Mutating a minibinder against a bacterial pyridoxamine 5'-phosphate oxidase N-terminal domain-containing protein

The target is a bacterial pyridoxamine 5'-phosphate oxidase N-terminal domain-containing protein.

Target sequence: MNEVLNFLKSNPVQFFATVGLDNKPKVRPFQFMLEKDGKLFFCTSNEKEVYKEIKSNPYVELCSSSLESVWVRLHGKVIFKNDPDIKSKILENNPLIKSIYQTPDNPIFEIFYLEGAEAVFYDFSGNPPKKYSL

Starting binder: GNALFALFEEMFFDDGYFNENALEYFYLWLLSQLEQLQQMLEEALENGDPDDEETRRYIRALRRQIRRIREQIAEVEEELASQ

The two are predicted to dock like this:
């Protein structure tokens, strides 16, 4: 967990892949928000296309890379959770997100974590990829 | 154009959404990233095993990211001052 968490924090642009409503791959940049109880939380607006995509098919994968030519693939099943304390912490930590949603109870503000998640780290060492179950 | 700023905008704004304060928000985001990276570096230096190659690799990665973020901050500060 610490290695995964540290990588996402130090490489904050994560390219987040979904199955589109047309059954074709879609991808866009995302940012990991925070960890709570071993779960990695992200946020979105329920007005965005990505929300509709993950409601239709919750299996996702993200990819982020470092300047040291290491990259992670993290996949799992999206589980939405209405947790006011976690939402409050995200807003407290992120002035831009707070400017968008204002309060934790904004009806378009959604948070989710990845259930059954697995992170796989790759590099050019020739060694087998390192795997972490979350 | 600034590639990181473009990614930042894509992460937080929809197509067609205009935020006239986007550059100021990007600046605040960069400052937050720098603070977090500096805290992570301080922790690694204080608690890490200096003889461990993975620890040394991690510290090098943090120092490179900090340098990159500082360069981005300086670029944004110049842009804000020119407005």

All structures and effects described here are computed predictions, with no binding measurements behind them.

What does E54->K/A61->S do to the starting binder, our first baseline? In helix 3, E54 forms a salt bridge with target K130, and A61 rests against target E68. Prediction: the pair is neutral, and the baseline stays. K54 sits near the like charge of K130 but pairs with target E3, while S61 hydrogen-bonds to E68. Gains and losses may cancel.

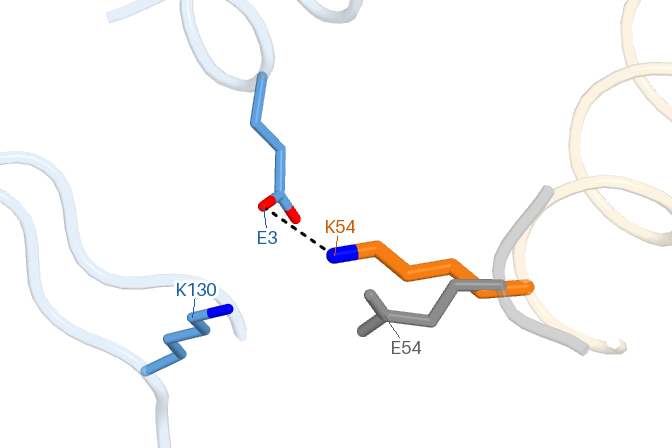
E54->K beside target E3 and K130, with the old side chain gray, the new one orange and target residues blue. Here and below, any dashes link polar atoms that lie close in one sampled model; only those that persist from model to model count as bonds in the text.

How does L37->K fare? This helix 2 leucine lies against target S10. Prediction: the effect is strongly negative. K37 hydrogen-bonds to the S10 backbone, but contacts with target P29, L96 and K48 are lost elsewhere. One hydrogen bond probably cannot repay putting a charge where leucine was packed.

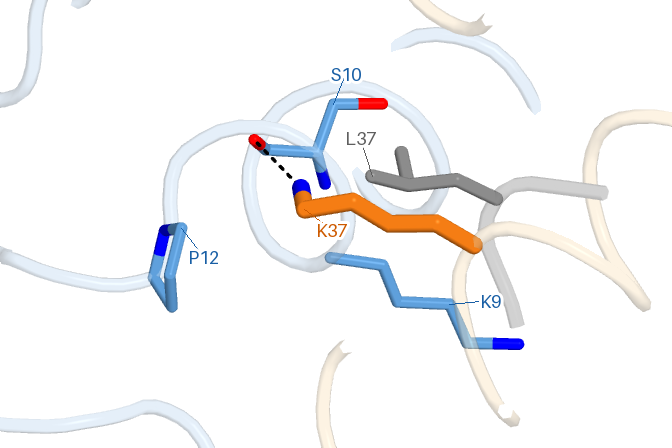
L37->K with target K9, S10 and P12.

What about L7->R/F8->L in helix 1? L7 touches target F15 and P29, and F8 touches target L96. Prediction: the pair is highly damaging. The binder has no reliable placement on the target. Arginine seems ill suited to this nonpolar patch, though the smaller residue at 8 could also be responsible.

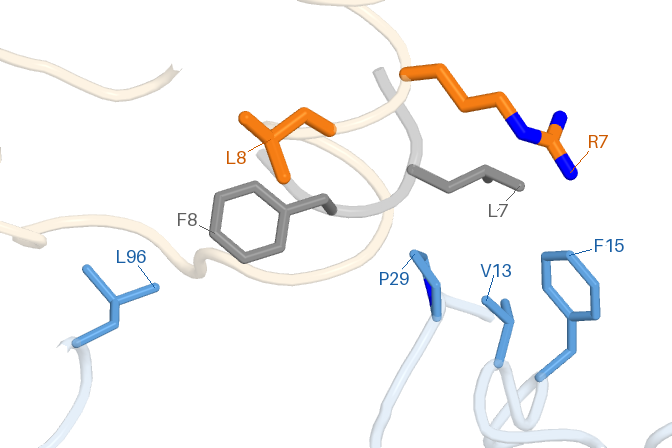
L7->R/F8->L laid onto the baseline's pose, with target V13, F15, P29 and L96.

What happens with D14->E? In the loop after helix 1, D14 lies against target K48 and forms a salt bridge with it. Prediction: the mutation is tolerated, without displacing the baseline. E14 still touches K48 but loses the salt bridge, so that exact pairing appears dispensable.

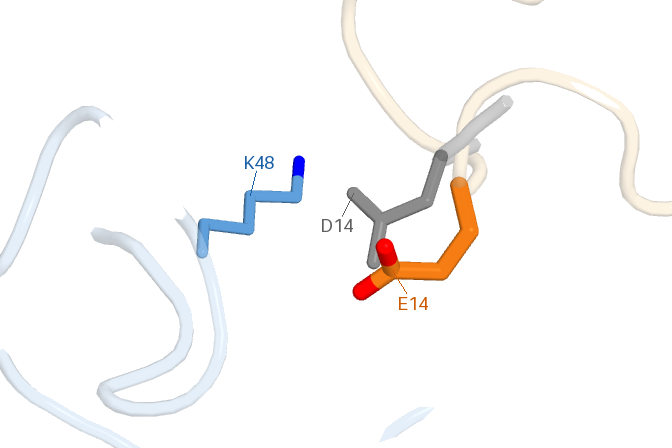
D14->E with target K48.

How does the interface respond to M11->Y? This helix 1 methionine nestles among target V13, P29, F30 and Q31. Prediction: the modelled interface deteriorates sharply. Y11 hydrogen-bonds to the Q31 backbone and reaches target C43 and I97, while the binder shifts and its L7 leaves target F15. The rigid ring probably cannot fit where flexible methionine does.

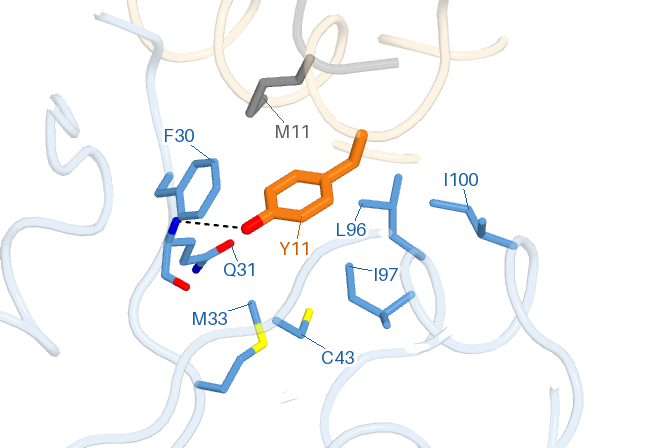
M11->Y, the baseline laid onto the variant's pose, with target F30, Q31, M33, C43, L96, I97 and I100.

What comes of F8->M/Y25->L? F8 touches target L96, and Y25, in helix 2, covers target P95, L96 and S99. Prediction: the effect is large and negative. Both new residues touch L96, but position 25 no longer reaches P95 or S99, and binder D14 loses its salt bridge. Broad rings may cover this target helix better, though the two mutations cannot be separated.

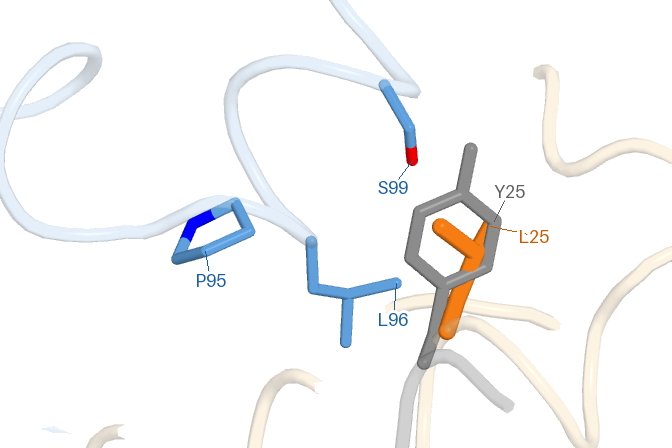
Y25->L with target P95, L96 and S99.

And D14->K? This reverses the charge of the loop residue paired with target K48. Prediction: the mutation is severely deleterious. K14 only grazes K48, and the binder moves, pulling its M11 off target V13 and P29. Since glutamate is tolerated without a salt bridge, repulsion between the lysines is the likelier cause.

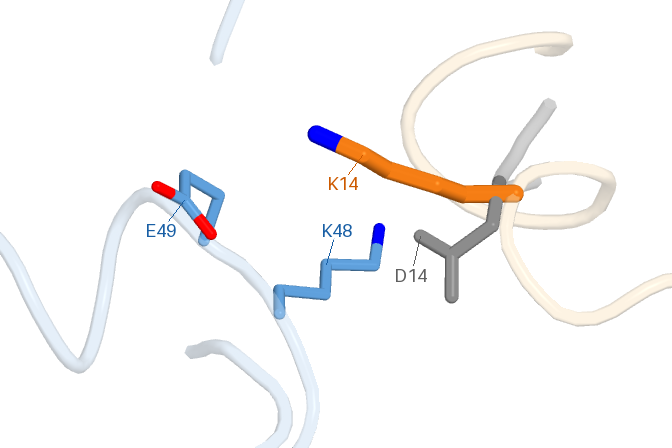
D14->K with target K48 and E49.

Where does R64->P lead? From helix 3, R64 touches target L67 and E68, hydrogen-bonding to the backbone of the former and forming a salt bridge with the latter. Prediction: the modelled interface deteriorates. P64 hardly reaches either residue. Proline cannot make those polar bonds and may also distort the helix.

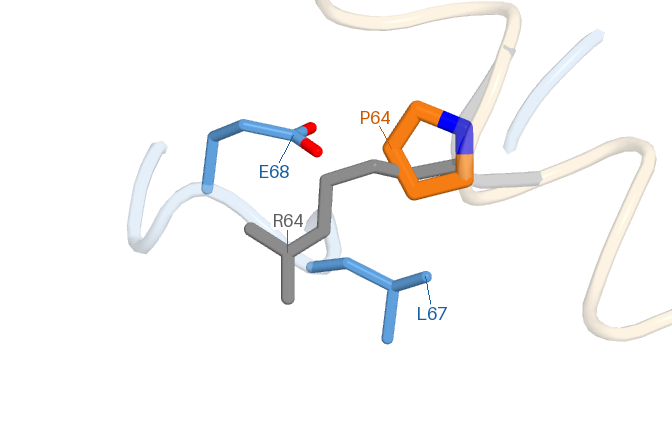
R64->P with target L67 and E68.

What is the effect of E10->S/R57->A? In helix 1, E10 leans on target P29, and in helix 3, R57 forms a salt bridge with target D123. Prediction: the pair is very damaging. The binder has no dependable position on the target. Both side chains become much shorter, and either loss of reach could be to blame.

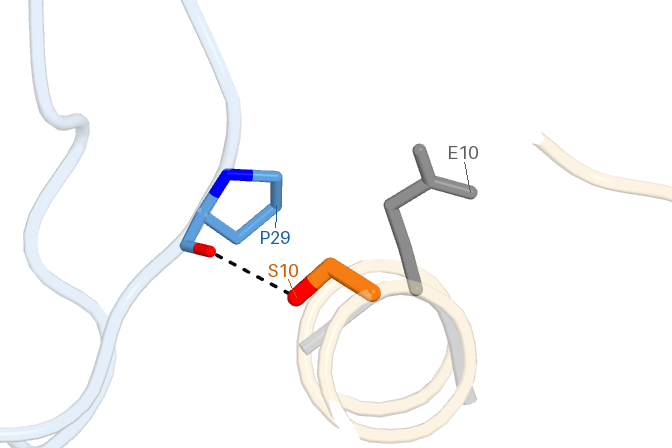
E10->S with target P29.

What does F8->P do? The phenylalanine sits within helix 1, against target L96. Prediction: the effect is strongly negative. No convincing bound arrangement emerges. Proline removes both the aromatic ring and a backbone hydrogen-bond donor, so the cause may be a disturbed helix as much as lost packing.

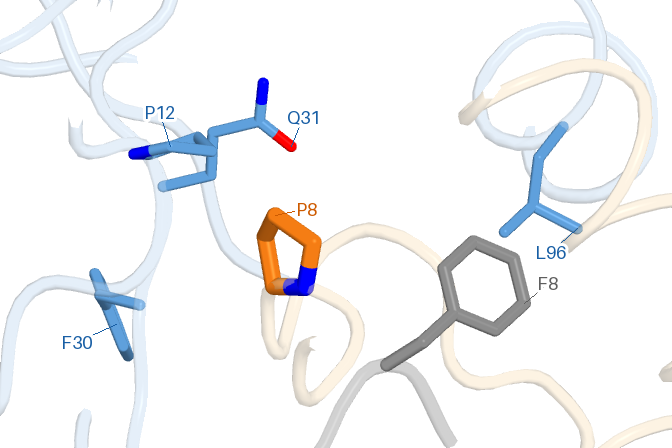
F8->P laid onto the baseline's pose, with target P12, F30, Q31 and L96.

How does A3->I fare? Near the start of helix 1, A3 has no consistent contact with the target. Prediction: the mutation is beneficial, and this design becomes the baseline. I3 has no consistent contact either. Binder L7 now touches target V13, but it also does so in some poorer designs, so the contacts do not explain the gain.

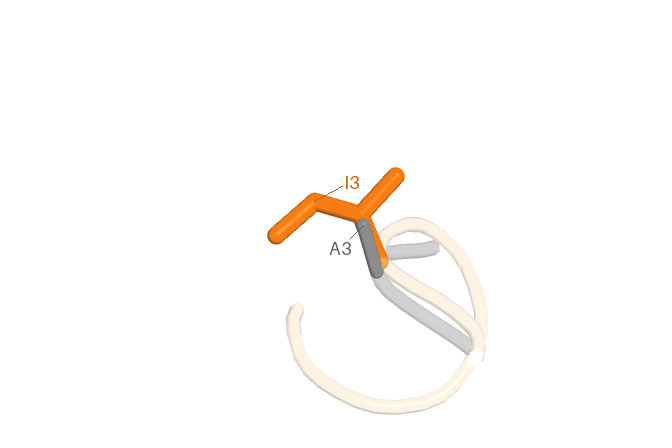
A3->I, with no target residue near enough to draw.

What about F12->L? At the end of helix 1, F12 lies against target L96 and I97. Prediction: the modelled interface deteriorates badly. L12 keeps L96 and makes a backbone hydrogen bond to target K48, but loses I97. Being hydrophobic is apparently not enough here, and the ring's size and shape probably matter.

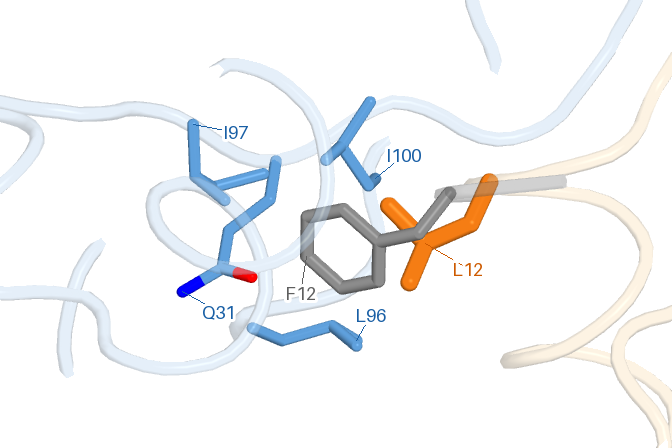
F12->L with target Q31, L96, I97 and I100.

What happens with M11->L/Y58->L? M11 sits among target V13, P29, F30 and Q31, while Y58, in helix 3, touches target N6. Prediction: the pair is highly deleterious. The binder's placement becomes uncertain. Branched leucine may fit the methionine site poorly, but the loss of tyrosine could contribute too.

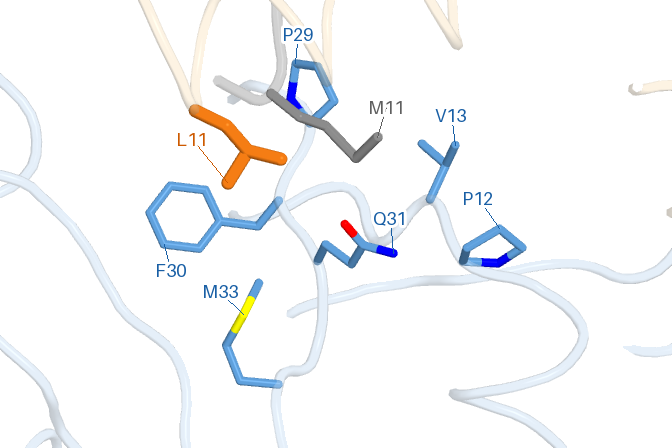
M11->L with target P12, V13, P29, F30, Q31 and M33.

And M11->W alone? This puts the largest side chain in place of the methionine touching target V13, P29, F30 and Q31. Prediction: the effect is large and negative. W11 keeps Q31 but otherwise turns to target M33, L96, I97 and I100, while binder L7 loses F15 and F12 loses I97. As with tyrosine, the bulk seems to displace useful packing nearby.

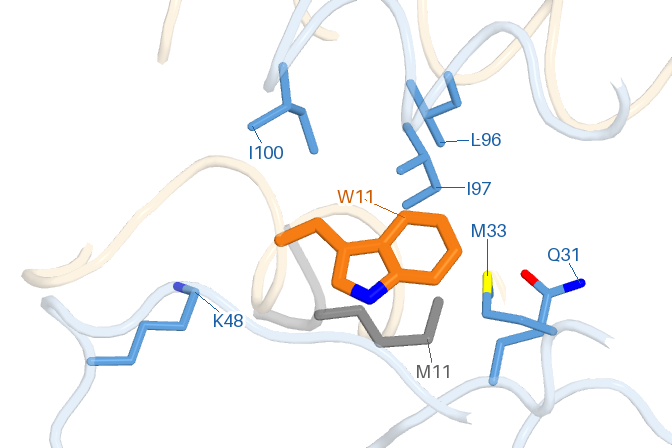
M11->W, the baseline laid onto the variant's pose, with target Q31, M33, K48, L96, I97 and I100.

What comes of Q36->W/R64->Y? In helix 2, Q36 touches target K9 and hydrogen-bonds to its backbone, while R64 bonds to the target's L67 backbone and E68 side chain. Prediction: the pair is severely damaging. The rings still touch K9 and L67, but the hydrogen bonds and salt bridge disappear. Packing alone seems a poor substitute, although neither mutation can be singled out.

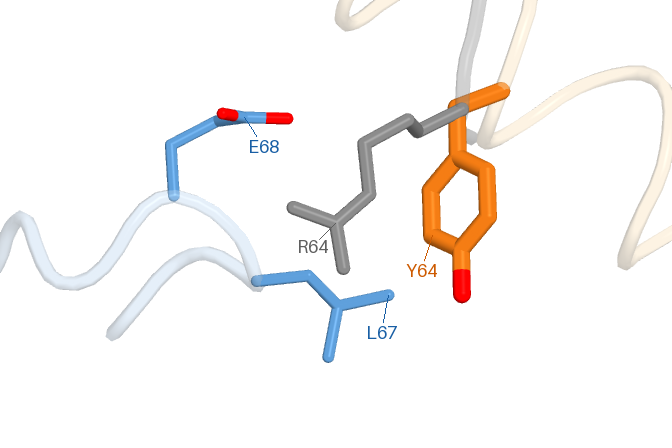
R64->Y with target L67 and E68.

How does S32->H/A61->H fare? S32, in helix 2, has no lasting target contact, and A61 rests against target E68. Prediction: the modelled interface improves, and both histidines join I3 in the baseline. H32 hydrogen-bonds to the backbone of target N93 and touches P95. H61 hydrogen-bonds to target S10, N11 and E68, and binder F12 now reaches target I100. The longer polar side chains probably span gaps, though their separate shares are unknown.

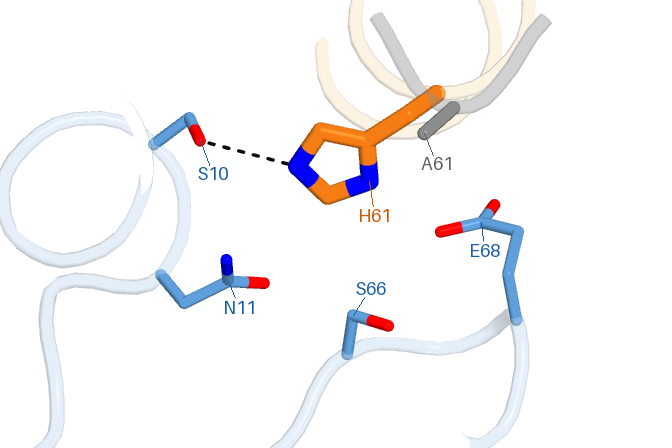
A61->H with target S10, N11, S66 and E68.

What does H61->S/Q65->K do? H61 bonds to target S10, N11 and E68, and Q65, a helical turn away, bonds to the S10 backbone. Prediction: the pair is deleterious. S61 keeps only E68. K65 touches S10 and forms a salt bridge with E68, but lacks the backbone bond. The lost hydrogen bonds plausibly outweigh the new charge pair, though either mutation may be responsible.

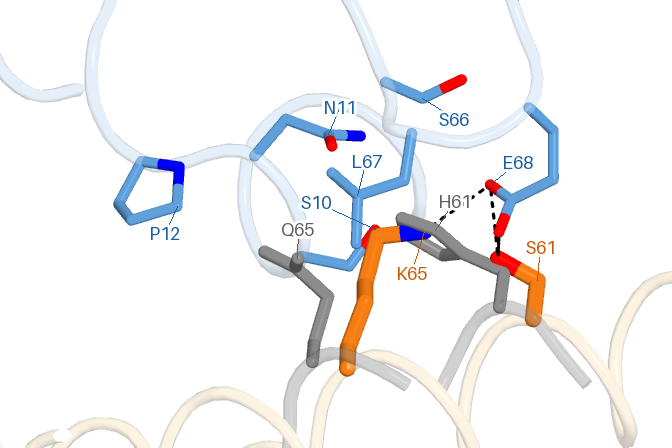
H61->S/Q65->K with target S10, N11, P12, S66, L67 and E68.

What about R68->F? In the baseline, this helix 3 arginine only brushes target L67. Prediction: the mutation is neutral, and the baseline is unchanged. F68 makes no regular target contact, so the position probably lies too far out to matter much.

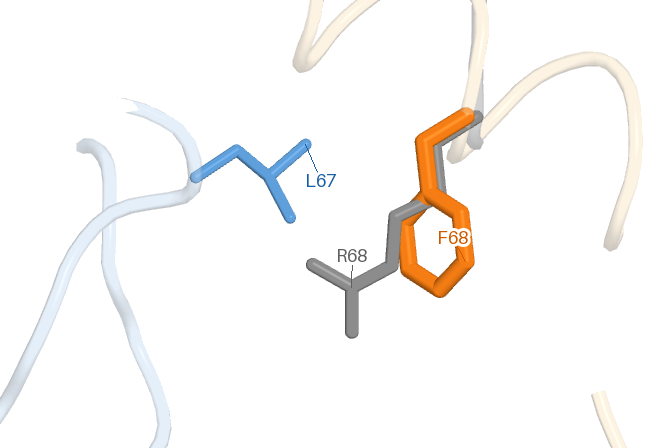
R68->F with target L67.

What happens with V76->A? Farther along helix 3, V76 has no persistent contact with the target. Prediction: the mutation is tolerated but is not carried forward. A76 also stays clear of the target, which fits the lack of effect.

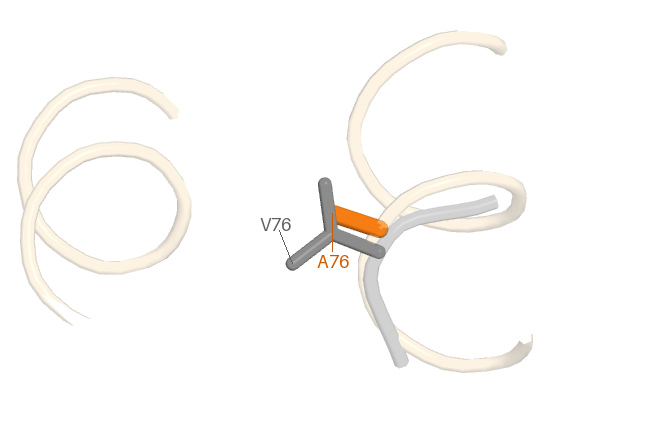
V76->A, with no target residue near enough to draw.

The best design overall carries A3->I/S32->H/A61->H. It is predicted to improve on the start, and its interface is modelled with confidence.

Final binder: GNILFALFEEMFFDDGYFNENALEYFYLWLLHQLEQLQQMLEEALENGDPDDEETRRYIRHLRRQIRRIREQIAEVEEELASQ

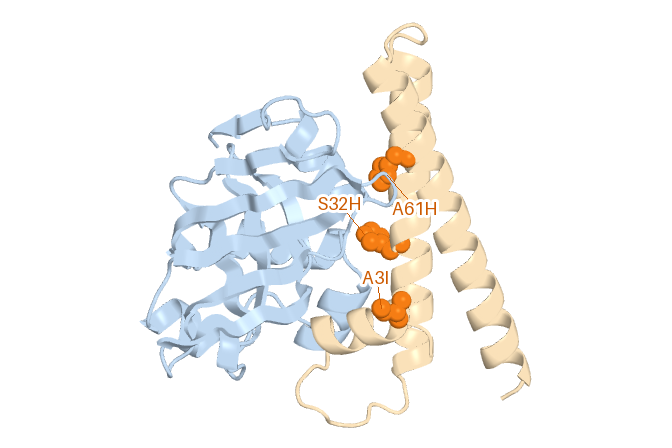
The final complex, with the target pale blue, the binder pale orange and the mutated side chains as orange spheres.

So what does this target want? The predictions favor closely fitted hydrophobic residues on binder helix 1: flexible methionine at 11 against target V13, P29 and F30, and phenylalanine at 12 against target L96, I97 and I100. They also favor leucine at 37 against target S10, and an acidic residue at 14 beside target K48. Binder L7, F8, E10, Y25, R57 and Y58 look worth keeping, though the evidence comes from paired mutations or a proline. Binder W29 contacts target P12, Q31 and L96 but is untested.

Around that core, the predictions favor polar side chains long enough to bond with the target: histidines at 32 and 61, glutamines at 36 and 65, and arginine at 64, again largely judged in pairs. Isoleucine at 3 is favored for unclear reasons, while positions 68 and 76 tolerate the changes tried. They argue against bulky rings at 11, leucine at 12, lysine at 14 or 37, and proline in the contacting helices.